The nanobody in this study covers a patch of helix and loop on the PTS sugar transporter subunit IIA from Anaerococcus. Tyrosines lie on one side of the patch, a helix bearing leucines and methionines lies on the other, and isoleucines and a histidine fill the ground between. Every structure and every effect on binding described here is computed, not measured.

Target sequence: MLSDILFLERMSKVDKVNDWETAIEIATKPLIDDESVKSEYVNDMISSINKYGPYIVIDDYIAIPHAISEENVNKQSMSLLSIKEPVDLLGNPVKLFIVLAPEDRDSHMQSLAELSELLMDEEKKDIFINGSLEEINELIKKGA

Starting nanobody: EVQLVESGGGLVQAGGSLRLSCVASGITYDMPYMAWYRQPPGNERDWVATILLGVTAYADSVKGRFTVSRDNAKNTLYLQMNSLEPEDTATYYCWDALKDIWGQGTLVTVSS

In silico complex, binder last:
Amino acid sequence: MLSDILFLERMSKVDKVNDWETAIEIATKPLIDDESVKSEYVNDMISSINKYGPYIVIDDYIAIPHAISEENVNKQSMSLLSIKEPVDLLGNPVKLFIVLAPEDRDSHMQSLAELSELLMDEEKKDIFINGSLEEINELIKKGA
Amino acid sequence: EVQLVESGGGLVQAGGSLRLSCVASGITYDMPYMAWYRQPPGNERDWVATILLGVTAYADSVKGRFTVSRDNAKNTLYLQMNSLEPEDTATYYCWDALKDIWGQGTLVTVSS
């Protein structure tokens, strides 16, 4: 269930960040604090984006950063950062960072399916991008 | 062990179309988070498109001309390329973004 790995304590909202690297750091902090990931996971994700480009930008304004590092992920988890002012990610404006921390390469399929269904609905996608954290959390709890 | 194999490349005139395929083989394989890249001659590998289950995104240079899709029953990812331009000439690769597995690439040449 998406709601088991992405919930209100793992969500943040800010007005502005200086760059996408900082956005990923801020987005990941709740997972570091609850020991779902090691702090090194931030650098793993940044390195992947630098190596492979902006493949993590999904639709307008949404990025789903991840790395395939089992050693820096302690538990399957997700976190979310909503930003009011778009930040540039390699030429792509982003307002929503959803960090994906897979425990292994196959462990997160159901949560990705739930997330995909929510993001394919234009009204629900707008709530993810522009809504309050409480609105986003209620959407996830109700499911796709 | 999962292997990705691209096919469908070839020589096409500008304005034409091609459909590339990326077939996954090996054990049971889901392709939830896949991407297409291209490497123009003498250049670095560039991101083209991403698909996360039903959600898609495209590089600006291909928006409106390229469509990514998949057929789970055949373990196949597709890239439909329309209105091809000489600048689209490249080796095209599929990539599993979660497993970090690349295909071997398929060459597309767009002539004037």
């Amino acid at each position: 269930m998406l709601s088991d790995i992405l919930f209100l304590e793992r969500m943040s909202k800010v007005d502005k960040v200086n760059d996408w690297e900082t956005a990923i750091e801020i987005a990941t902090k709740p997972l570091i604090d609850d020991e779902s990931v090691k702090s090194e996971y931030v650098n793993d994700m940044i390195s992947s984006i630098n190596k492979y480009g902006p493949y993590i930008v999904i639709d307008d304004y949404i990025a789903i950063p991840h790395a395939i590092s089992e050693e820096n992920v302690n538990k399957q988890s997700m976190s979310l950062l909503s930003i009011k002012e778009p930040v540039d990610l390699l030429g792509n404006p982003v307002k929503l960072f959803i960090v994906l921390a897979p425990e292994d390469r196959d462990s997160h399929m159901q949560s990705l399916a739930e997330l995909s269904e929510l993001l394919m609905d234009e009204e629900k996608k707008d709530i993810f991008i522009n809504g309050s954290l409480e609105e986003i959390n209620e959407l996830i709890k109700k499911g796709a | 062990e999962v292997q990705l194999v691209e096919s469908g490349g070839g020589l096409v005139q500008a304005g034409g179309s091609l459909r590339l395929s990326c077939v996954a083989s090996g054990i049971t394989y889901d392709m939830p988070y896949m991407a297409w890249y291209r490497q123009p001659p003498g250049n670095e590998r560039d991101w083209v498109a991403t698909i996360l289950l039903g959600v898609t995104a495209y590089a600006d240079s291909v928006k409106g001309r390229f469509t990514v899709s998949r057929d789970n029953a055949k373990n196949t990812l597709y890239l439909q390329m329309n209105s091809l331009e000489p600048e689209d000439t490249a080796t095209y690769y599929c990539w599993d973004a979660l497993k970090d597995i690349w295909g071997q690439g398929t060459l597309v040449t767009v002539s004037s």

Residues are numbered sequentially along each chain, not by an antibody scheme. Edits always refer to the nanobody. Each variant is made from the best design so far, called the template, and compared with it.

## Variant 1: G54T and W95Y

Pairing G54T in CDR2 with W95Y in CDR3 gives a much poorer predicted binder. In the template, the G54 backbone hydrogen-bonds to the target's S116, and W95 rests against the target's Y52 and Y55. The variant has no reliable pose to inspect. A branched threonine might strain the loop, or tyrosine might cover the target's rings less well, but the two effects cannot be separated.

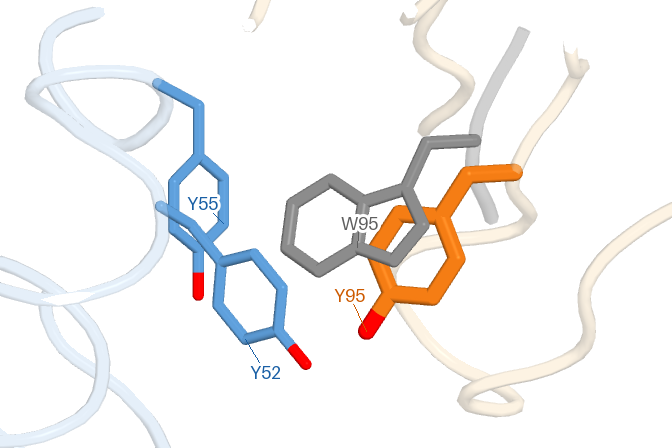
W95Y beside the target's Y52 and Y55, with the old side chain in gray, the new one in orange and target residues in blue. In every panel, a dashed line is a polar contact in that particular model; only those that persist from model to model count as bonds in the text.

## Variant 2: Y33F

With Y33F in CDR1, the nanobody is a better predicted binder. The tyrosine touches the target's I58 and H66 and hydrogen-bonds to the backbone of I64. Phenylalanine gives up that bond and sits against I56, I64 and H66, while a salt bridge from the nanobody's K63 to the target's D60 also disappears. A plain ring probably suits these isoleucines better than one carrying a hydroxyl. Y33F joins the template.

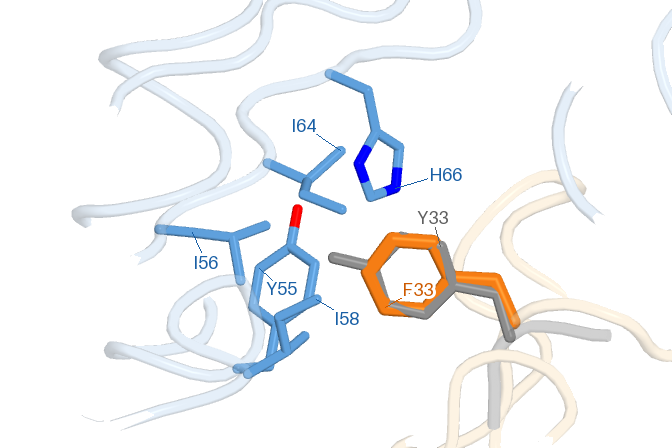
Y33F among the target's Y55, I56, I58, I64 and H66.

## Variant 3: L52S

The CDR2 edit L52S makes a far poorer predicted binder. Leucine leans on the target's L112, whereas serine touches I58 instead. The nanobody's F33 trades the target's I56 for L112, and its T50 loses a hydrogen bond to the backbone of the target's Y55. A small polar group seems to leave this oily spot underfilled and unsettle its neighbors.

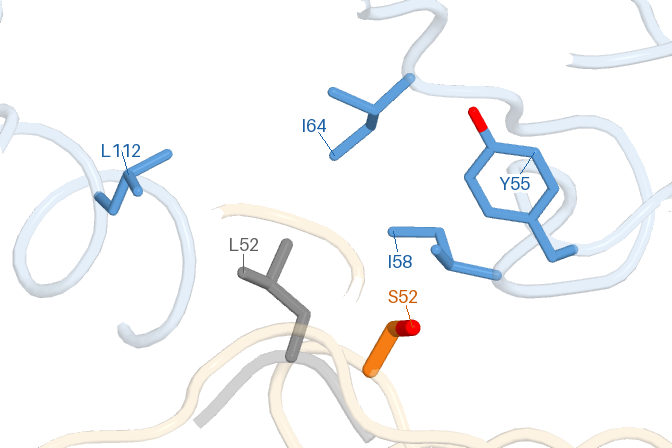
L52S with the target's Y55, I58, I64 and L112.

## Variant 4: F33G

F33G, in CDR1, yields a much poorer predicted binder. The template's ring contacts the target's I56, I64 and H66, and with glycine the model cannot place the nanobody with confidence. Removing the side chain likely opens a cavity in the interface and may also loosen the loop.

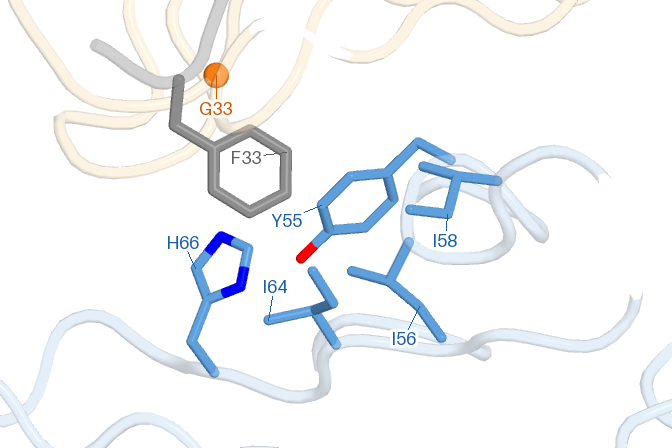
F33G and the target's Y55, I56, I58, I64 and H66.

## Variant 5: W95I

Making W95I in CDR3 produces a poorer predicted binder. Tryptophan lies against the target's Y52 and Y55, but isoleucine keeps no consistent hold on the target. The nanobody's Y37 picks up contact with Y55, apparently without making up the difference. The two tyrosines seem to favor a broad, flat partner over a short, branched one.

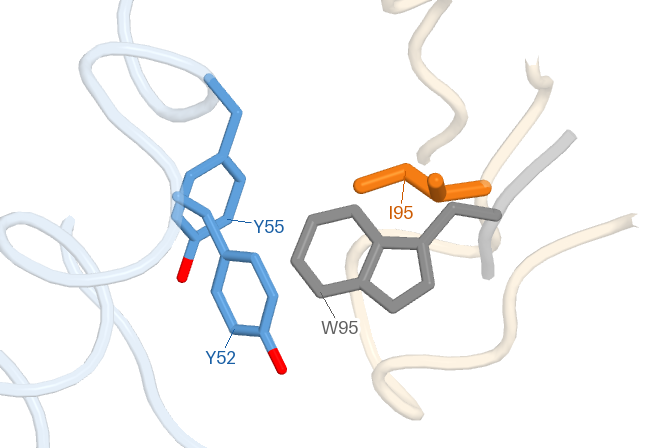
W95I next to the target's Y52 and Y55.

## Variant 6: G54Q

After G54Q in CDR2, the nanobody is about as good a predicted binder as the template. The backbone hydrogen bond to the target's S116 goes, while the glutamine and the neighboring V55 both reach the target's M120. The loss and gain may cancel, and the template keeps its glycine.

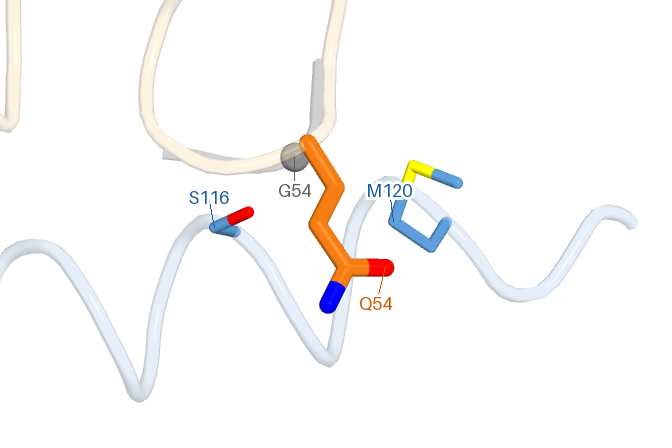
G54Q near the target's S116 and M120.

## Variant 7: G54K

G54K, at the same CDR2 position, gives a predicted binder that is neither better nor poorer. Lysine preserves the backbone bond to the target's S116, forms a salt bridge with E117 and, along with the nanobody's V55, touches M120. The added contacts bring no clear benefit, perhaps because water competes for the charges and a flexible side chain is costly to hold still. The template is unchanged.

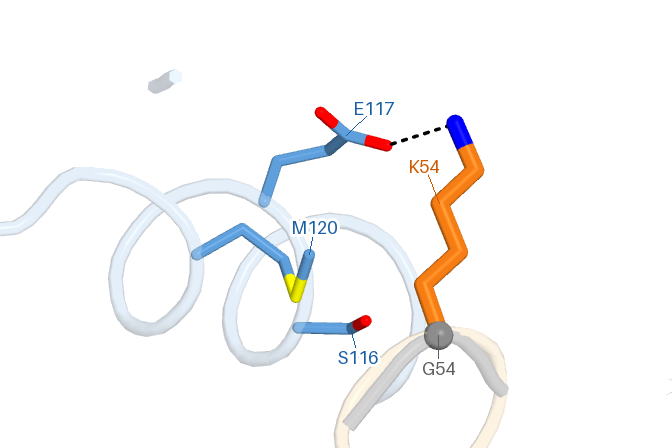
G54K with the target's S116, E117 and M120.

## Variant 8: L52A

A poorer predicted binder comes from L52A in CDR2. Alanine loses leucine's contact with the target's L112 and only grazes I58. The nanobody's F33 and L53 both gain contact with I58, while its D30 lets go of the target's M109. The drop is smaller than with serine, which suggests that lost bulk hurts here and added polarity hurts further.

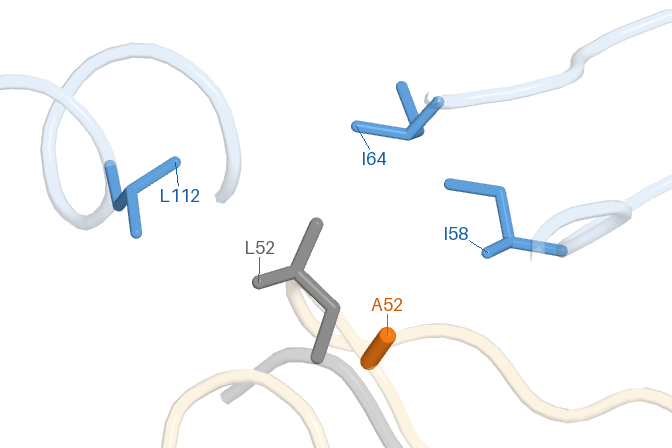
L52A beside the target's I58, I64 and L112.

## Variant 9: G54H and A97Y

Together, G54H in CDR2 and A97Y in CDR3 make a far poorer predicted binder. The template's G54 bonds to the target's S116, and its A97 nestles against the target's Y55 while hydrogen-bonding to H66 through its backbone. No dependable complex emerges for the variant. Since position 54 accepts glutamine and lysine, crowding by tyrosine at 97 is a plausible cause, though neither edit is tested alone.

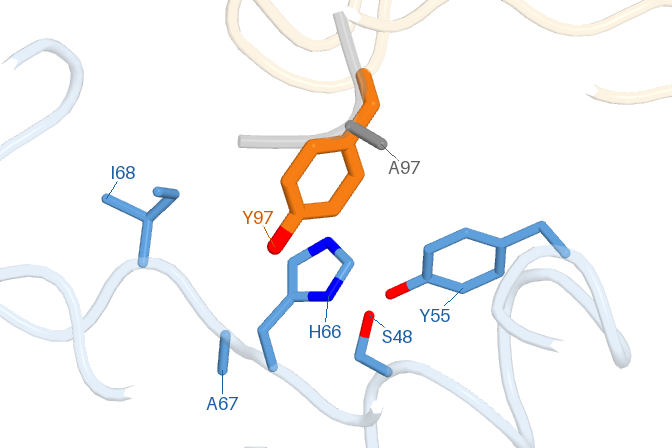
A97Y among the target's S48, Y55, H66, A67 and I68.

## Variant 10: L52N

The variant carrying L52N in CDR2 is a much poorer predicted binder. Asparagine leaves the target's L112, touches I58 and hydrogen-bonds to the backbone of the target's Y55, while the nanobody's T50 loses its own bond to that residue. Asparagine is close to leucine in size, so polarity looks like the problem: a hydrogen bond apparently cannot replace hydrophobic contact here.

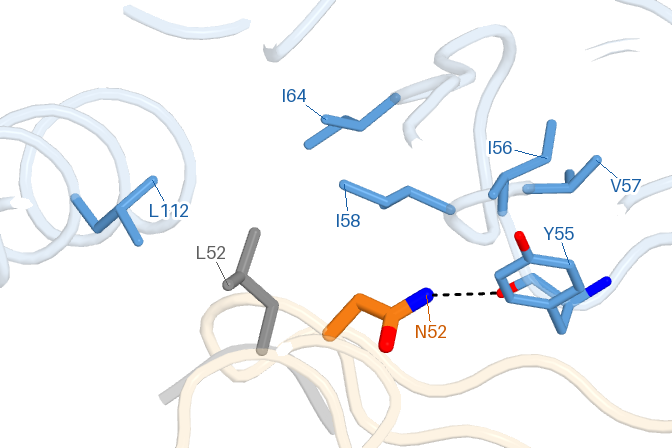
L52N with the target's Y55, I56, V57, I58, I64 and L112.

## Variant 11: L98Q

L98Q in CDR3 leaves the nanobody a poorer predicted binder. Leucine rests against the target's H66 and H108. Glutamine gives up both for hydrogen bonds with R105, and the nanobody's P32 slips off the target's L112. Polar groups must shed water to pair up, so the new bonds may be worth less than leucine's cover of the histidines.

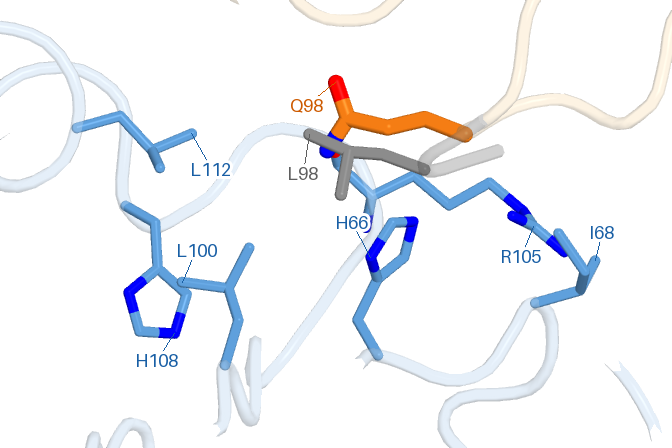
L98Q and the target's H66, I68, L100, R105, H108 and L112.

## Variant 12: L52F

Introducing L52F in CDR2 gives a better predicted binder. Where leucine contacts the target's L112, phenylalanine keeps that contact and extends to I58, I64, L115 and S116. The nanobody's F33 also trades the target's I56 for I58. The larger ring appears to fill a hydrophobic pocket between loop and helix that leucine only partly occupies. L52F is carried forward alongside Y33F.

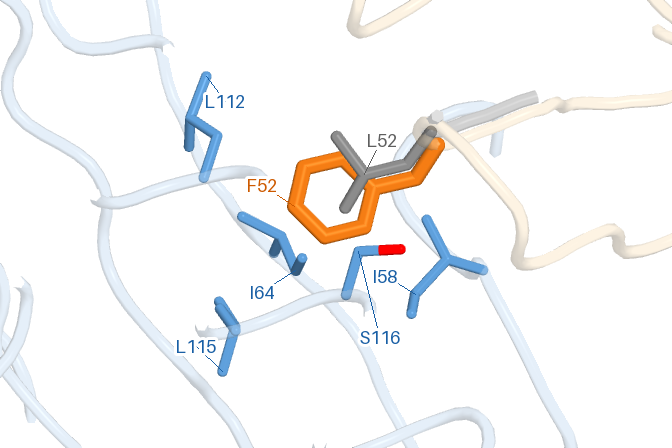
L52F among the target's I58, I64, L112, L115 and S116.

## Variant 13: F52I and L53K

The adjacent CDR2 edits F52I and L53K result in a poorer predicted binder. Isoleucine retains the target's I58 and L112 and makes a backbone bond to S116, but loses I64 and L115. Lysine keeps leucine's contacts with the target's A113 and S116 and drops M109 and L112. Both edits reduce hydrophobic coverage, so either or both could be responsible.

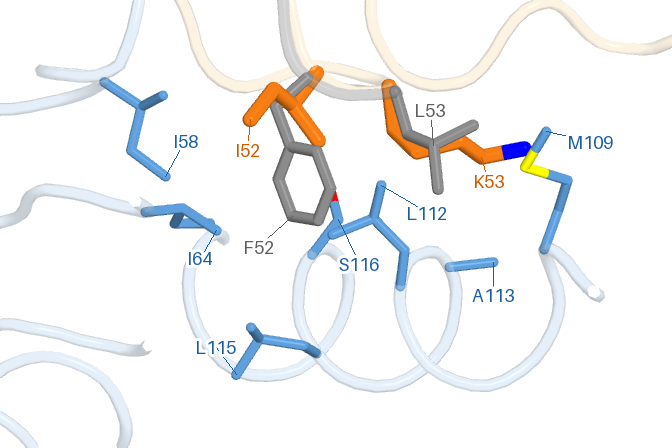
F52I and L53K with the target's I58, I64, M109, L112, A113, L115 and S116.

## Variant 14: L98P

With L98P in CDR3, the design is a poorer predicted binder. Proline abandons leucine's contact with the target's H66 and just brushes I68, and the nanobody's A97 loses its backbone hydrogen bond to H66. The rigid ring may reshape the loop. Both proline and glutamine lose touch with H66, which hints that this contact matters.

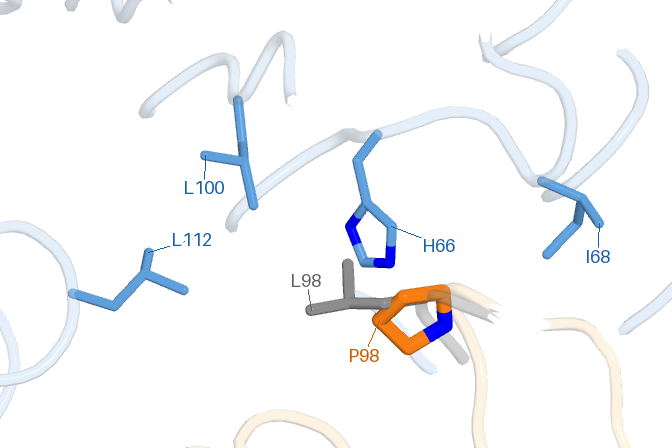
L98P near the target's H66, I68, L100 and L112.

## Variant 15: T50S and D100L

Combining T50S in CDR2 with D100L in CDR3 makes a far poorer predicted binder. In the template, T50 hydrogen-bonds to the backbone of the target's Y55, while D100 hydrogen-bonds to the target's Y52 and touches I68. The variant's placement is too uncertain to show what becomes of these contacts. Serine removes a methyl group and leucine brings in a branched, nonpolar side chain, but neither can be singled out.

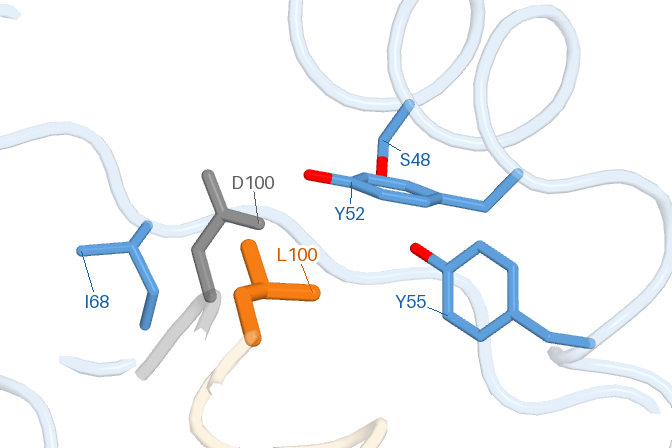
D100L beside the target's S48, Y52, Y55 and I68.

## Variant 16: V55L and D100E

V55L in CDR2 and D100E in CDR3 together give a better predicted binder. Leucine keeps valine's contacts with the target's I58 and D59 and reaches across to L119 and M120. Glutamate still touches the target's I68, and lies against Y52 where aspartate made a hydrogen bond. The nanobody's G54 loses its bond to the target's S116, but its T56 gains a backbone-to-backbone bond with I58.

Wider hydrophobic coverage by leucine is a reasonable explanation, although the credit belongs to the pair. Both edits enter the template.

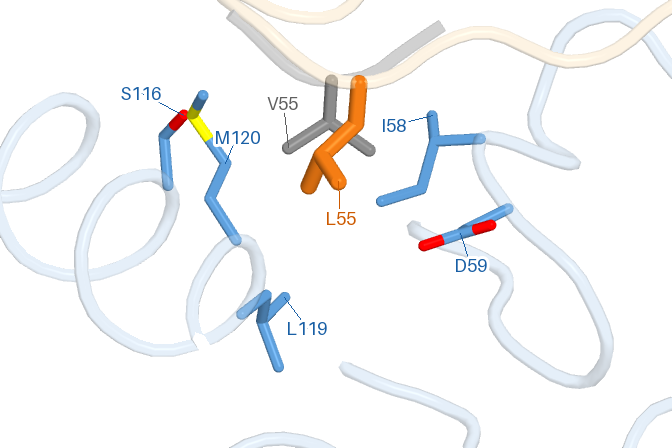
V55L with the target's I58, D59, S116, L119 and M120.

## Variant 17: E100M

E100M in CDR3 is an equally good predicted binder, or close to it. Methionine lies against the target's Y52 and I68 just as glutamate does. This suggests that a long, unbranched side chain can serve here with or without a negative charge. The template keeps glutamate.

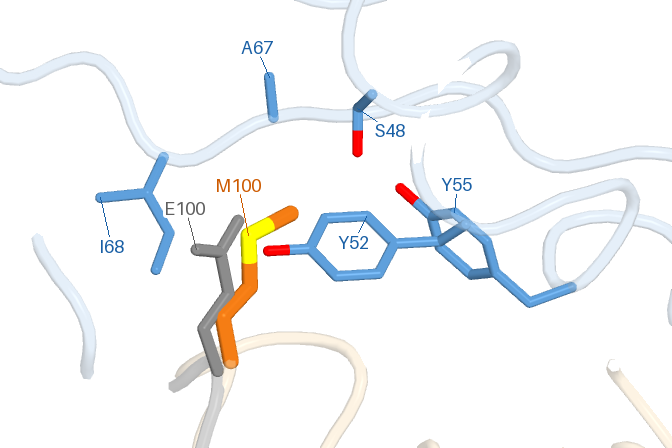
E100M among the target's S48, Y52, Y55, A67 and I68.

## The resulting design

The best design overall is variant 16, which carries Y33F, L52F, V55L and D100E. It is a far better predicted binder than the starting nanobody, and its interface is modelled with confidence.

Final nanobody: EVQLVESGGGLVQAGGSLRLSCVASGITYDMPFMAWYRQPPGNERDWVATIFLGLTAYADSVKGRFTVSRDNAKNTLYLQMNSLEPEDTATYYCWDALKEIWGQGTLVTVSS

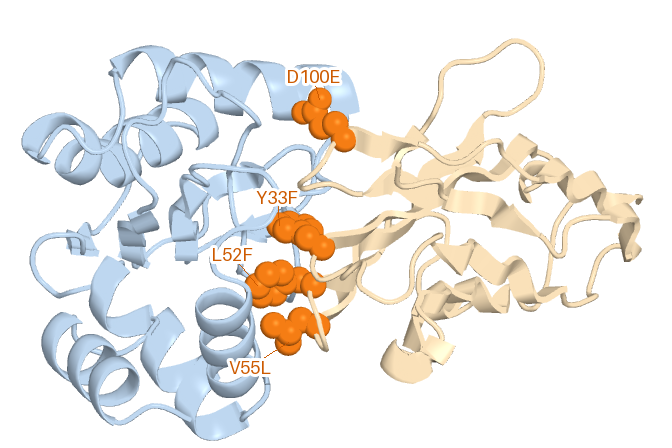
The whole final complex, with the target in pale blue, the nanobody in pale orange and the side chains that differ from the start as orange spheres.

## What this target wants

The predictions favor hydrophobic bulk over the target's I58, I64 and L112. Phenylalanine is the best residue tried at nanobody positions 33 and 52. Glycine at 33 and small or polar residues at 52 all lower predicted binding. Leucines at 53 and 55 extend the coverage along the target's helix, though both are tested only in paired edits.

On the other side, the predictions favor tryptophan at nanobody position 95, against the target's Y52 and Y55, and leucine at 98, against H66. Isoleucine at 95 and glutamine or proline at 98 are choices to avoid. Keeping the nanobody's T50 and its small A97 is prudent, but that evidence also comes from pairs.

There is more freedom at nanobody position 54, which accepts glycine, glutamine or lysine, and at 100, where glutamate and methionine fare alike. Across this surface, the predictions favor filling nonpolar space and disfavor trading that contact for new hydrogen bonds.